# Side-chain changes in a minibinder against a Flavobacterium DMP19 family protein

The target is a DMP19 family protein from Flavobacterium: MKTEKERIEKIKRHKKTLPYIKKEELLNYNDNTWDLFFLLLSNYYEIMDIETEDDFTDSQRTLIAYNIMYGEITTGGFLELIKNGYGSYIFESIFSETLKKWGATEMAVHINKAKEIYFQNKTELEIVRTCEDLFDMYQQYPEFNVLDNEFFKIMNSESDKIKQYIQQHINEFAIVA

The starting design is a 63-residue minibinder: MKSFSFASMYAGQSLENLDEQIASYEDQFDRLVENNDDDDDIDDILLQLRMAKMMREFVERRQ

Predicted starting complex, target first:
Amino acid sequence: MKTEKERIEKIKRHKKTLPYIKKEELLNYNDNTWDLFFLLLSNYYEIMDIETEDDFTDSQRTLIAYNIMYGEITTGGFLELIKNGYGSYIFESIFSETLKKWGATEMAVHINKAKEIYFQNKTELEIVRTCEDLFDMYQQYPEFNVLDNEFFKIMNSESDKIKQYIQQHINEFAIVA
Amino acid sequence: MKSFSFASMYAGQSLENLDEQIASYEDQFDRLVENNDDDDDIDDILLQLRMAKMMREFVERRQ
């Protein structure tokens, strides 16, 4: 059947992008949230290539997106994320919906608050990010200061919820040998 | 529900902006090392650098 053949081929491609991680290695990293994320993401970035990028699963892509968002916001806030061109990737995808399914509900709600402001101002934001520095962007869109502050309050606890989901669903992220 | 696409991640990118992002992360790395900051913070910056450099390669190949 066409649908069953397509499903089998998709499963084969996803196994190609799932790294093999030794159980002993996983145990060394599993207790600390960002150690676990580092273990998984470093393996993804080693195998990621223009030919394999489409083979990554939604779970792997969600963790990649979380790392990007976390790094951008902790560097310069939500407007840093937008300035560097990640707005569509973070706000126009299944990212927040997937985080909610994983149990990071406060982060999903928070991303959706930022998403509403992004969409209300998208045309201007996509122009100003090419020609305004970050300081001037925060002068024009000061509501992101509040969003940044709330992110900092929840980021550690929500990251821990993501770790818990990964620990309970490790086969979505790696092949443990 | 919209699936992820790495094409959408690169749609707003330019080599100039990626070079600025990479330089910013390199500067943050230098500051964290100089200040003997937490290894977890240094590892985070190295992951961001690896991702940004990979994105730069992909954008360059598509030009």

The target site is mostly helical, mixing aromatic residues such as Trp34, Tyr45 and Tyr89 with acidic ones such as Glu53 and Glu72. Every structure and binding outcome here is computed, and nothing has been measured. Each candidate is made from, and compared with, the best design so far, which we call the parent sequence.

1. The predicted affinity conferred by M1I, D43I and M55Y trails that of the starting design. The changes fall at the binder's N terminus and in helix 3. Neither design docks convincingly, so there are no contacts to explain the drop.

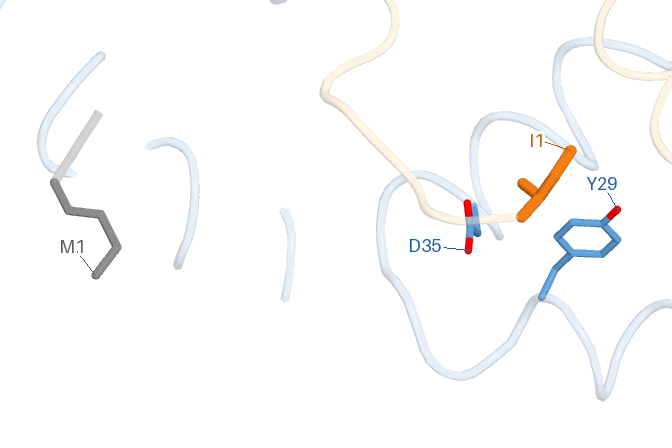
M1I near target Tyr29 and Asp35, with the old binder laid onto the new pose, the old side chain gray, the new one orange and target residues blue. Throughout, dashed lines are the polar contacts of just the one model drawn; the description keeps to bonds found in a majority of the models.

2. The binder bearing F6Y and Y25F is predicted to engage the target less tightly than the parent sequence does. Helix 1 gains a hydroxyl and helix 2 loses one, but without a reliable pose we cannot say why that matters.

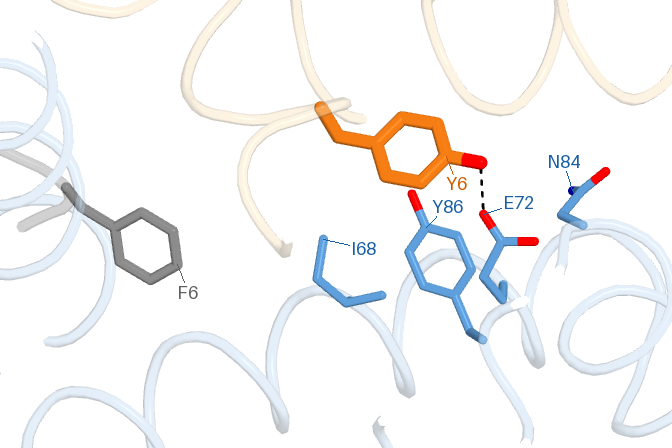
F6Y, with the binders superposed, near target Ile68, Glu72, Asn84 and Tyr86.

3. For the G12N, D44F and M51R variant, the modelled interface binds far better, and this becomes the parent sequence. A definite pose appears. On binder helix 3, Phe44 lies against target Trp34, Tyr70 and Gly71. Binder Arg51 runs along target Tyr45 and Ile68, forming a salt bridge with Glu72 and a hydrogen bond to Tyr86. The binder's loop residue Asn12 only grazes the surface. A ring among aromatics and a long cation beside an acid plausibly explain the gain, though neither is tested alone.

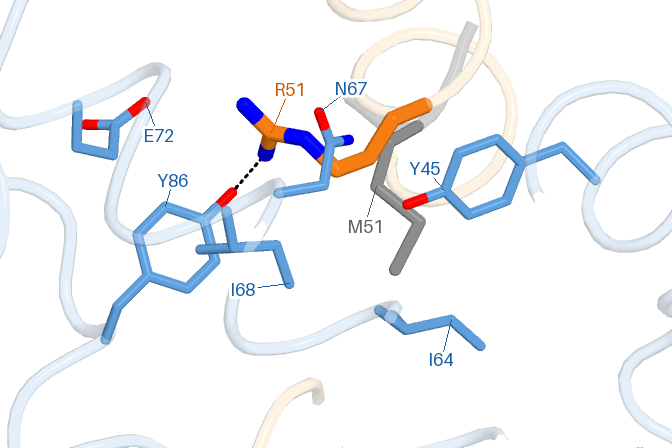
M51R with target Tyr45, Ile68, Glu72 and Tyr86.

4. With S5L and M9R, predicted binding deteriorates sharply. Binder Leu5 settles against target Arg61, while Arg9 on helix 1 trades the methionine's contact with target Ile68 for a salt bridge to Glu53. Nearby, binder Phe6 loses target Met48, Phe56 and Ile64. The ion pair apparently cannot repay so much lost hydrophobic packing.

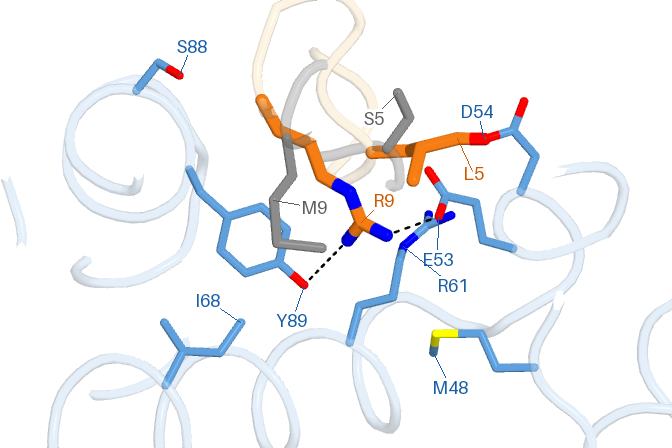
M9R and S5L with target Glu53, Arg61, Ile68 and Tyr89.

5. The computed affinity conferred by L18F and M54N falls below that of the parent sequence. Binder position 18 only brushes target Tyr86 with either side chain. On helix 3, Met54 rests on target Tyr45 and Met48, whereas Asn54 offers just a hydrogen bond to the Tyr45 backbone, probably a poor exchange for nonpolar contact.

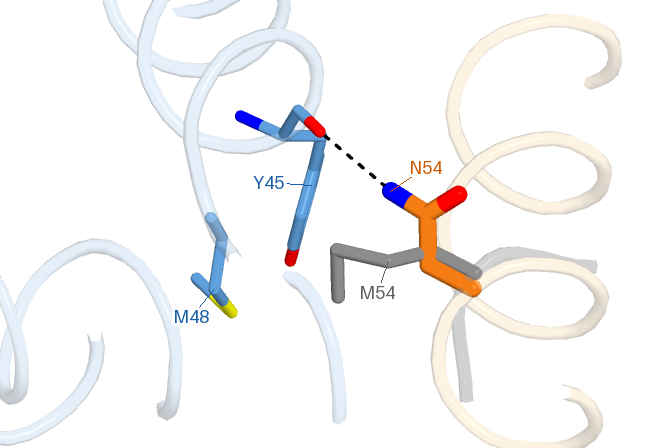
M54N with target Tyr45 and Met48.

6. The binder bearing F44Y and Q48M is expected to hold the target far less tightly. Its Tyr44 keeps the old ring contacts, adds target Phe38 and hydrogen-bonds to the Gly71 backbone, but binder Tyr25 loses its own bond to that backbone. Binder Met48 also gives up the glutamine's hydrogen bond to target Asn67. Disturbing this polar network may outweigh the added packing.

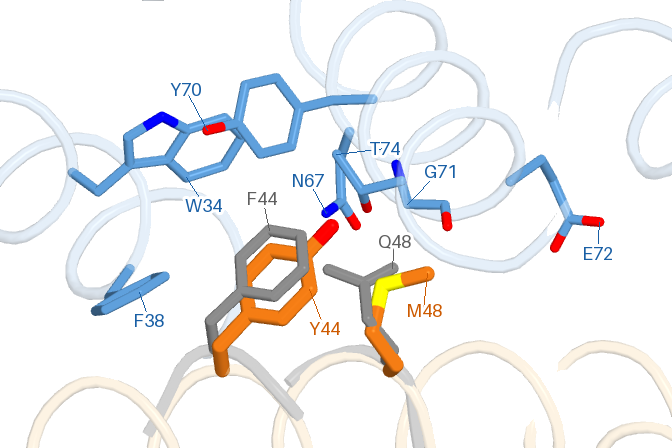
F44Y and Q48M with target Trp34, Phe38, Asn67, Tyr70 and Gly71.

7. For the N17K and F58L variant, predicted binding is far worse. On binder helix 2, Lys17 loses the asparagine's hydrogen bond to the backbone of target Asn84. On helix 3, Phe58 covers target Met48, Asp49 and Ile50, while Leu58 meets Tyr45 instead. The whole binder shifts, making the damage hard to assign to either change.

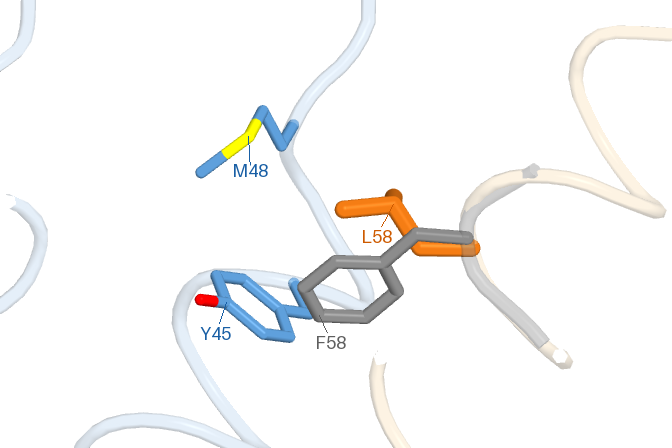
F58L, with the binders superposed, near target Tyr45 and Met48.

8. With F4M and A7L, modelled binding deteriorates greatly. Phe4, in the binder's N-terminal loop, fills a target pocket that includes Arg61, Thr62, Ala65, Tyr89 and Phe95. Its replacement, Met4, merely skims Tyr89, and the pose moves. Binder position 7 hardly reaches target Glu53 before or after, so the vacated pocket is the likelier cause.

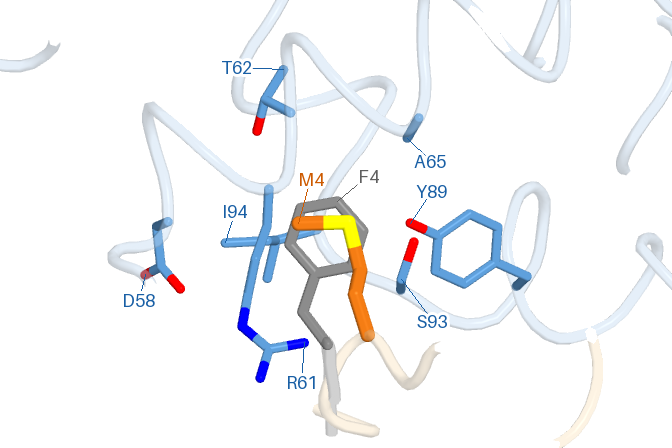
F4M with target Arg61, Thr62, Ala65 and Tyr89.

9. The predicted affinity conferred by F6L, N17Y and L18E trails that of the parent sequence. Binder Phe6 sits among target Met48, Glu53, Phe56, Arg61, Ile64 and Tyr89. In a shifted pose, Leu6 touches Met48 and Ile68 and bonds to Glu53 through its backbone. Binder Tyr17 loses the hydrogen bond to target Asn84, and Glu18 finds no lasting partner. Leucine may be too small for the ring's broad seat, though the other changes could contribute.

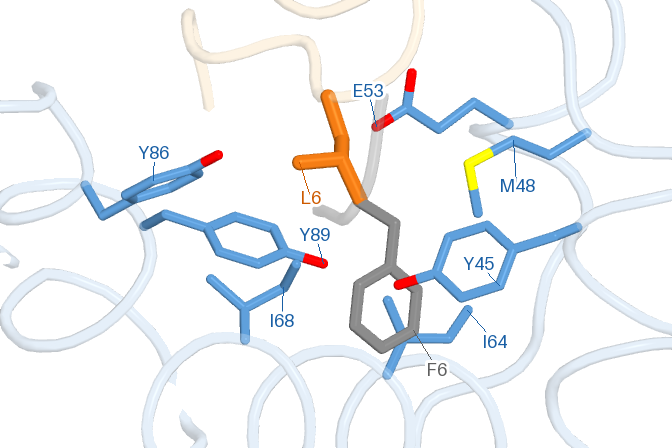
F6L, with the binders superposed, near target Met48, Glu53, Ile64 and Ile68.

10. The binder bearing M55I and F58L is predicted to engage the target more tightly, and both changes are carried forward. Its Ile55 keeps target Tyr86 but releases Ile68, and its Leu58 retains only target Asp49. Elsewhere on helix 3, Leu47 gains target Asn67. These contacts do not readily explain the improvement. Since F58L is acceptable here, suspicion for candidate 7 moves toward N17K.

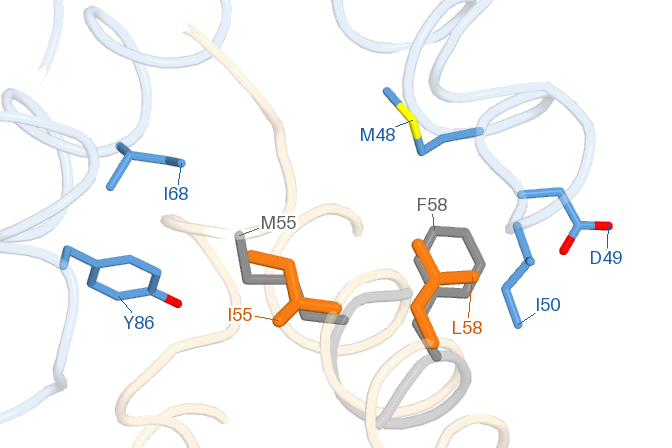
F58L and M55I with target Met48, Asp49, Ile50, Ile68 and Tyr86.

11. For the L18R and L47Y variant, the modelled interface binds far worse. Binder Arg18 reaches further than leucine, gaining hydrogen bonds to target Tyr86 and the Asn84 backbone. However, binder Leu47 nestles among target Phe38, Leu41, Ser42, Tyr45 and Asn67, and Tyr47 keeps only Phe38 while bonding to Asp35. The tyrosine probably does not fit the leucine's hollow.

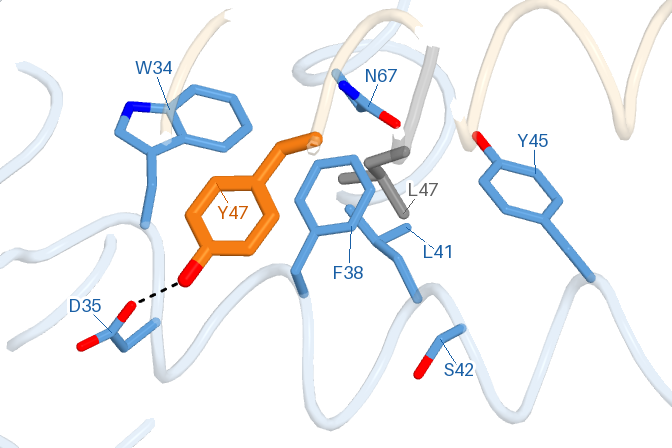
L47Y with target Asp35, Phe38, Leu41, Ser42 and Tyr45.

12. With F6L and M9Q, computed binding falls steeply. Binder Leu6 retains only a glancing contact with target Glu53, and Gln9 abandons the methionine's packing against target Ile68, Tyr86 and Tyr89. The pose shifts, and binder Phe4 loses part of its pocket. Helix 1 seems to need its hydrophobic face to hold this end in place.

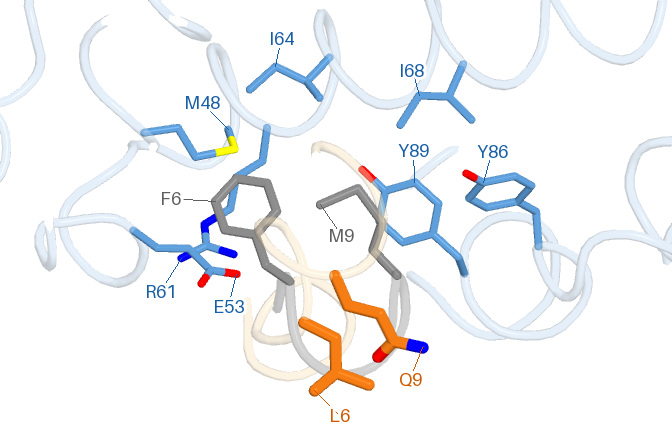
F6L and M9Q with target Met48, Glu53, Ile68, Tyr86 and Tyr89.

13. The expected affinity conferred by F4L, F44I and L47Q lies far below that of the parent sequence. Although the binder moves, its Leu4 still occupies most of the phenylalanine's pocket. Binder Ile44, by contrast, has no stable contact with the target's aromatic cluster, and Gln47 swaps the leucine's packing for hydrogen bonds to target Asn32 and Asp35. The helix 3 changes look the more costly.

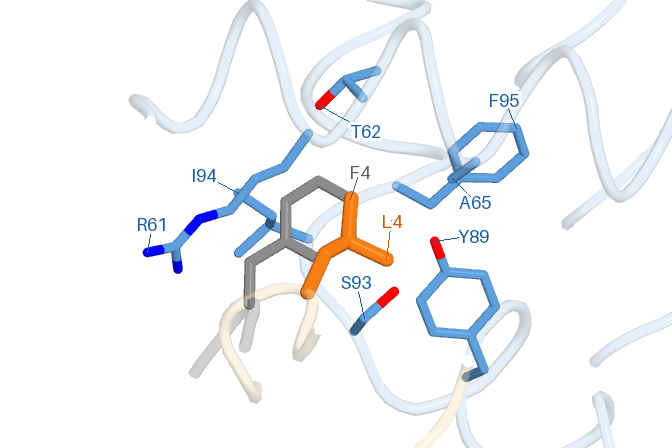
F4L with target Arg61, Thr62, Ala65, Tyr89 and Phe95.

14. The binder bearing N12G and N17K is predicted to engage the target less tightly. In the parent sequence, Asn12 now rests on target Gly85 and hydrogen-bonds to Glu126, whereas glycine leaves only faint contacts. Binder position 17 stays peripheral, but Gln21 loses its packing against target Asn84 and Tyr86. Either change could loosen this edge of the interface.

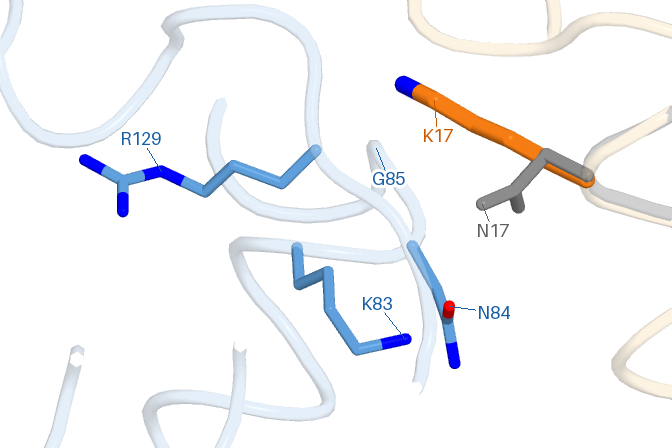
N17K with target Lys83, Asn84, Gly85 and Arg129.

15. For the F4L and M54A variant, the modelled interface binds better, giving a new parent sequence. Binder Leu4 keeps most of the pocket and the backbone hydrogen bond to target Arg61, while Lys2 gains a backbone pairing with target Glu92. Binder Ala54 stays on target Tyr45 and releases Met48, which binder Leu58 picks up. The smaller side chains may let their neighbours settle, but we cannot divide the credit.

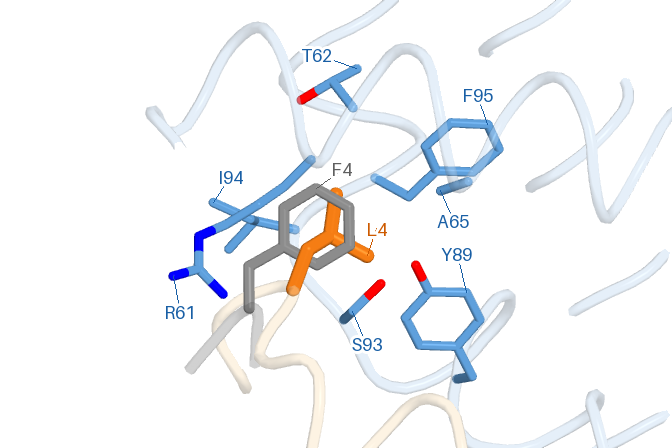
F4L with target Arg61, Ala65, Tyr89, Ser93 and Phe95.

16. With F6D, S8Q and D43V, predicted binding deteriorates. Binder Asp6 loses all the ring's contacts, as one might expect of a carboxylate facing a hydrophobic patch beside target Glu53. The pose shifts, and binder Lys2 loses its backbone pairing. Binder Gln8 reaches target Asn84 and Tyr86, and Val43 touches target Phe38 as the aspartate does, apparently without making up the loss.

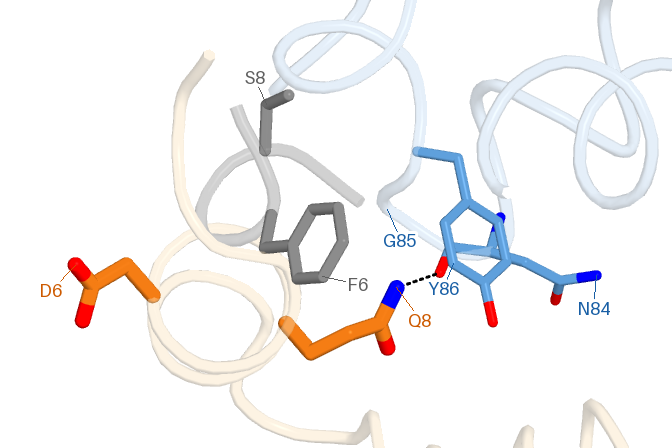
F6D and S8Q, with the binders superposed, near target Asn84, Gly85 and Tyr86.

17. The computed affinity conferred by F44W and L47T trails that of the parent sequence by a wide margin. Binder Phe44 and Leu47 together cover target Trp34, Phe38, Leu41, Tyr45, Tyr70 and Gly71, and neither replacement holds any steady contact. Tryptophan may be too bulky, and threonine too short and polar.

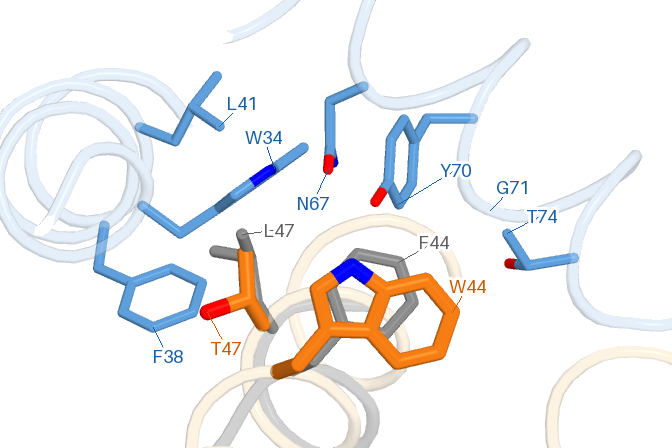
L47T and F44W with target Trp34, Phe38, Leu41, Tyr70 and Gly71.

18. The binder bearing F6Y and A54Y is expected to hold the target less tightly. Its Tyr6 keeps target Met48 and Glu53 but loses Phe56 and Ile64, suggesting that the hydroxyl does not suit the nonpolar part of that patch. Binder Tyr54 adds packing on target Met48 and hydrogen bonds to the Met48 and Asp49 backbone, yet binder Leu58 loses those same residues, perhaps through crowding.

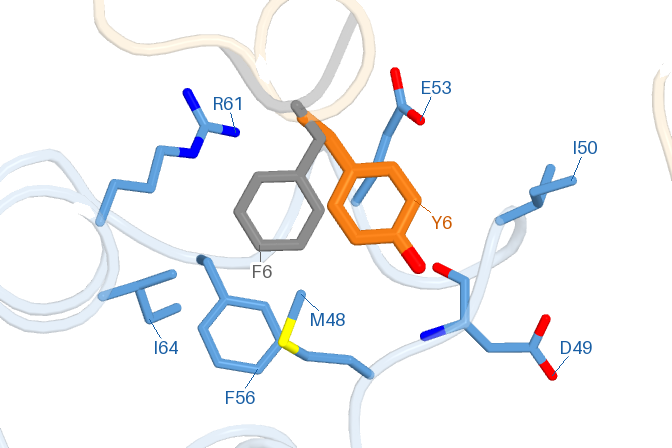
F6Y with target Met48, Glu53, Phe56 and Ile64.

The best design is candidate 15, which carries F4L, G12N, D44F, M51R, M54A, M55I and F58L. Its interface is confidently modelled, and it is predicted to bind far better than the start.

Its sequence is: MKSLSFASMYANQSLENLDEQIASYEDQFDRLVENNDDDDDIDFILLQLRRAKAIRELVERRQ

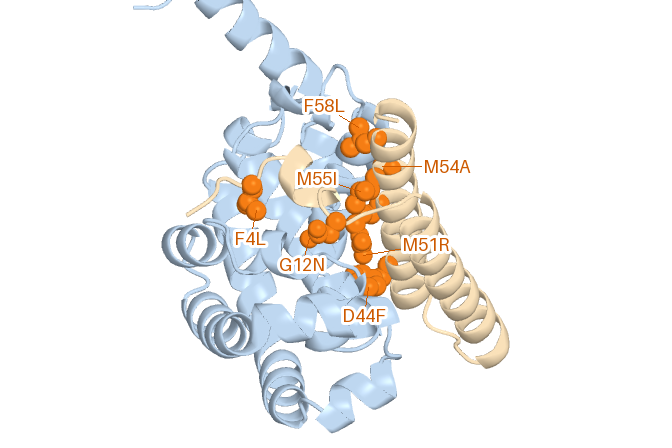
The final complex, with the target pale blue, the binder pale orange and side chains that differ from the start as orange spheres.

The predictions favor a binder that lays helix 3 across the target's aromatic surface, with phenylalanine at position 44 against target Trp34 and Tyr70, and leucine at 47 against target Phe38 and Leu41. Polar contacts sit alongside: binder Arg51 pairs with target Glu72, binder Gln48 bonds to target Asn67, and binder Tyr25 bonds to target Gly71 and Glu72. Further along helix 3, alanine at 54 and aliphatic side chains at 55 and 58 suffice.

Near the binder's N terminus, the models favor leucine or phenylalanine at 4 for the pocket around target Ala65, phenylalanine at 6 for target Met48, Phe56 and Ile64, and methionine at 9 for target Ile68 and Tyr89. Asparagines at binder positions 12 and 17 suit the target surface around Asn84 and Gly85.

Because the changes come in groups, the warnings are inferences too. The predictions argue against replacing binder Phe6, Phe44 or Leu47, even with similar residues, against polar side chains at 9, and against asparagine or tyrosine at 54. On this target, a new hydrogen bond or salt bridge seldom appears to repay the loss of well-fitted hydrophobic packing.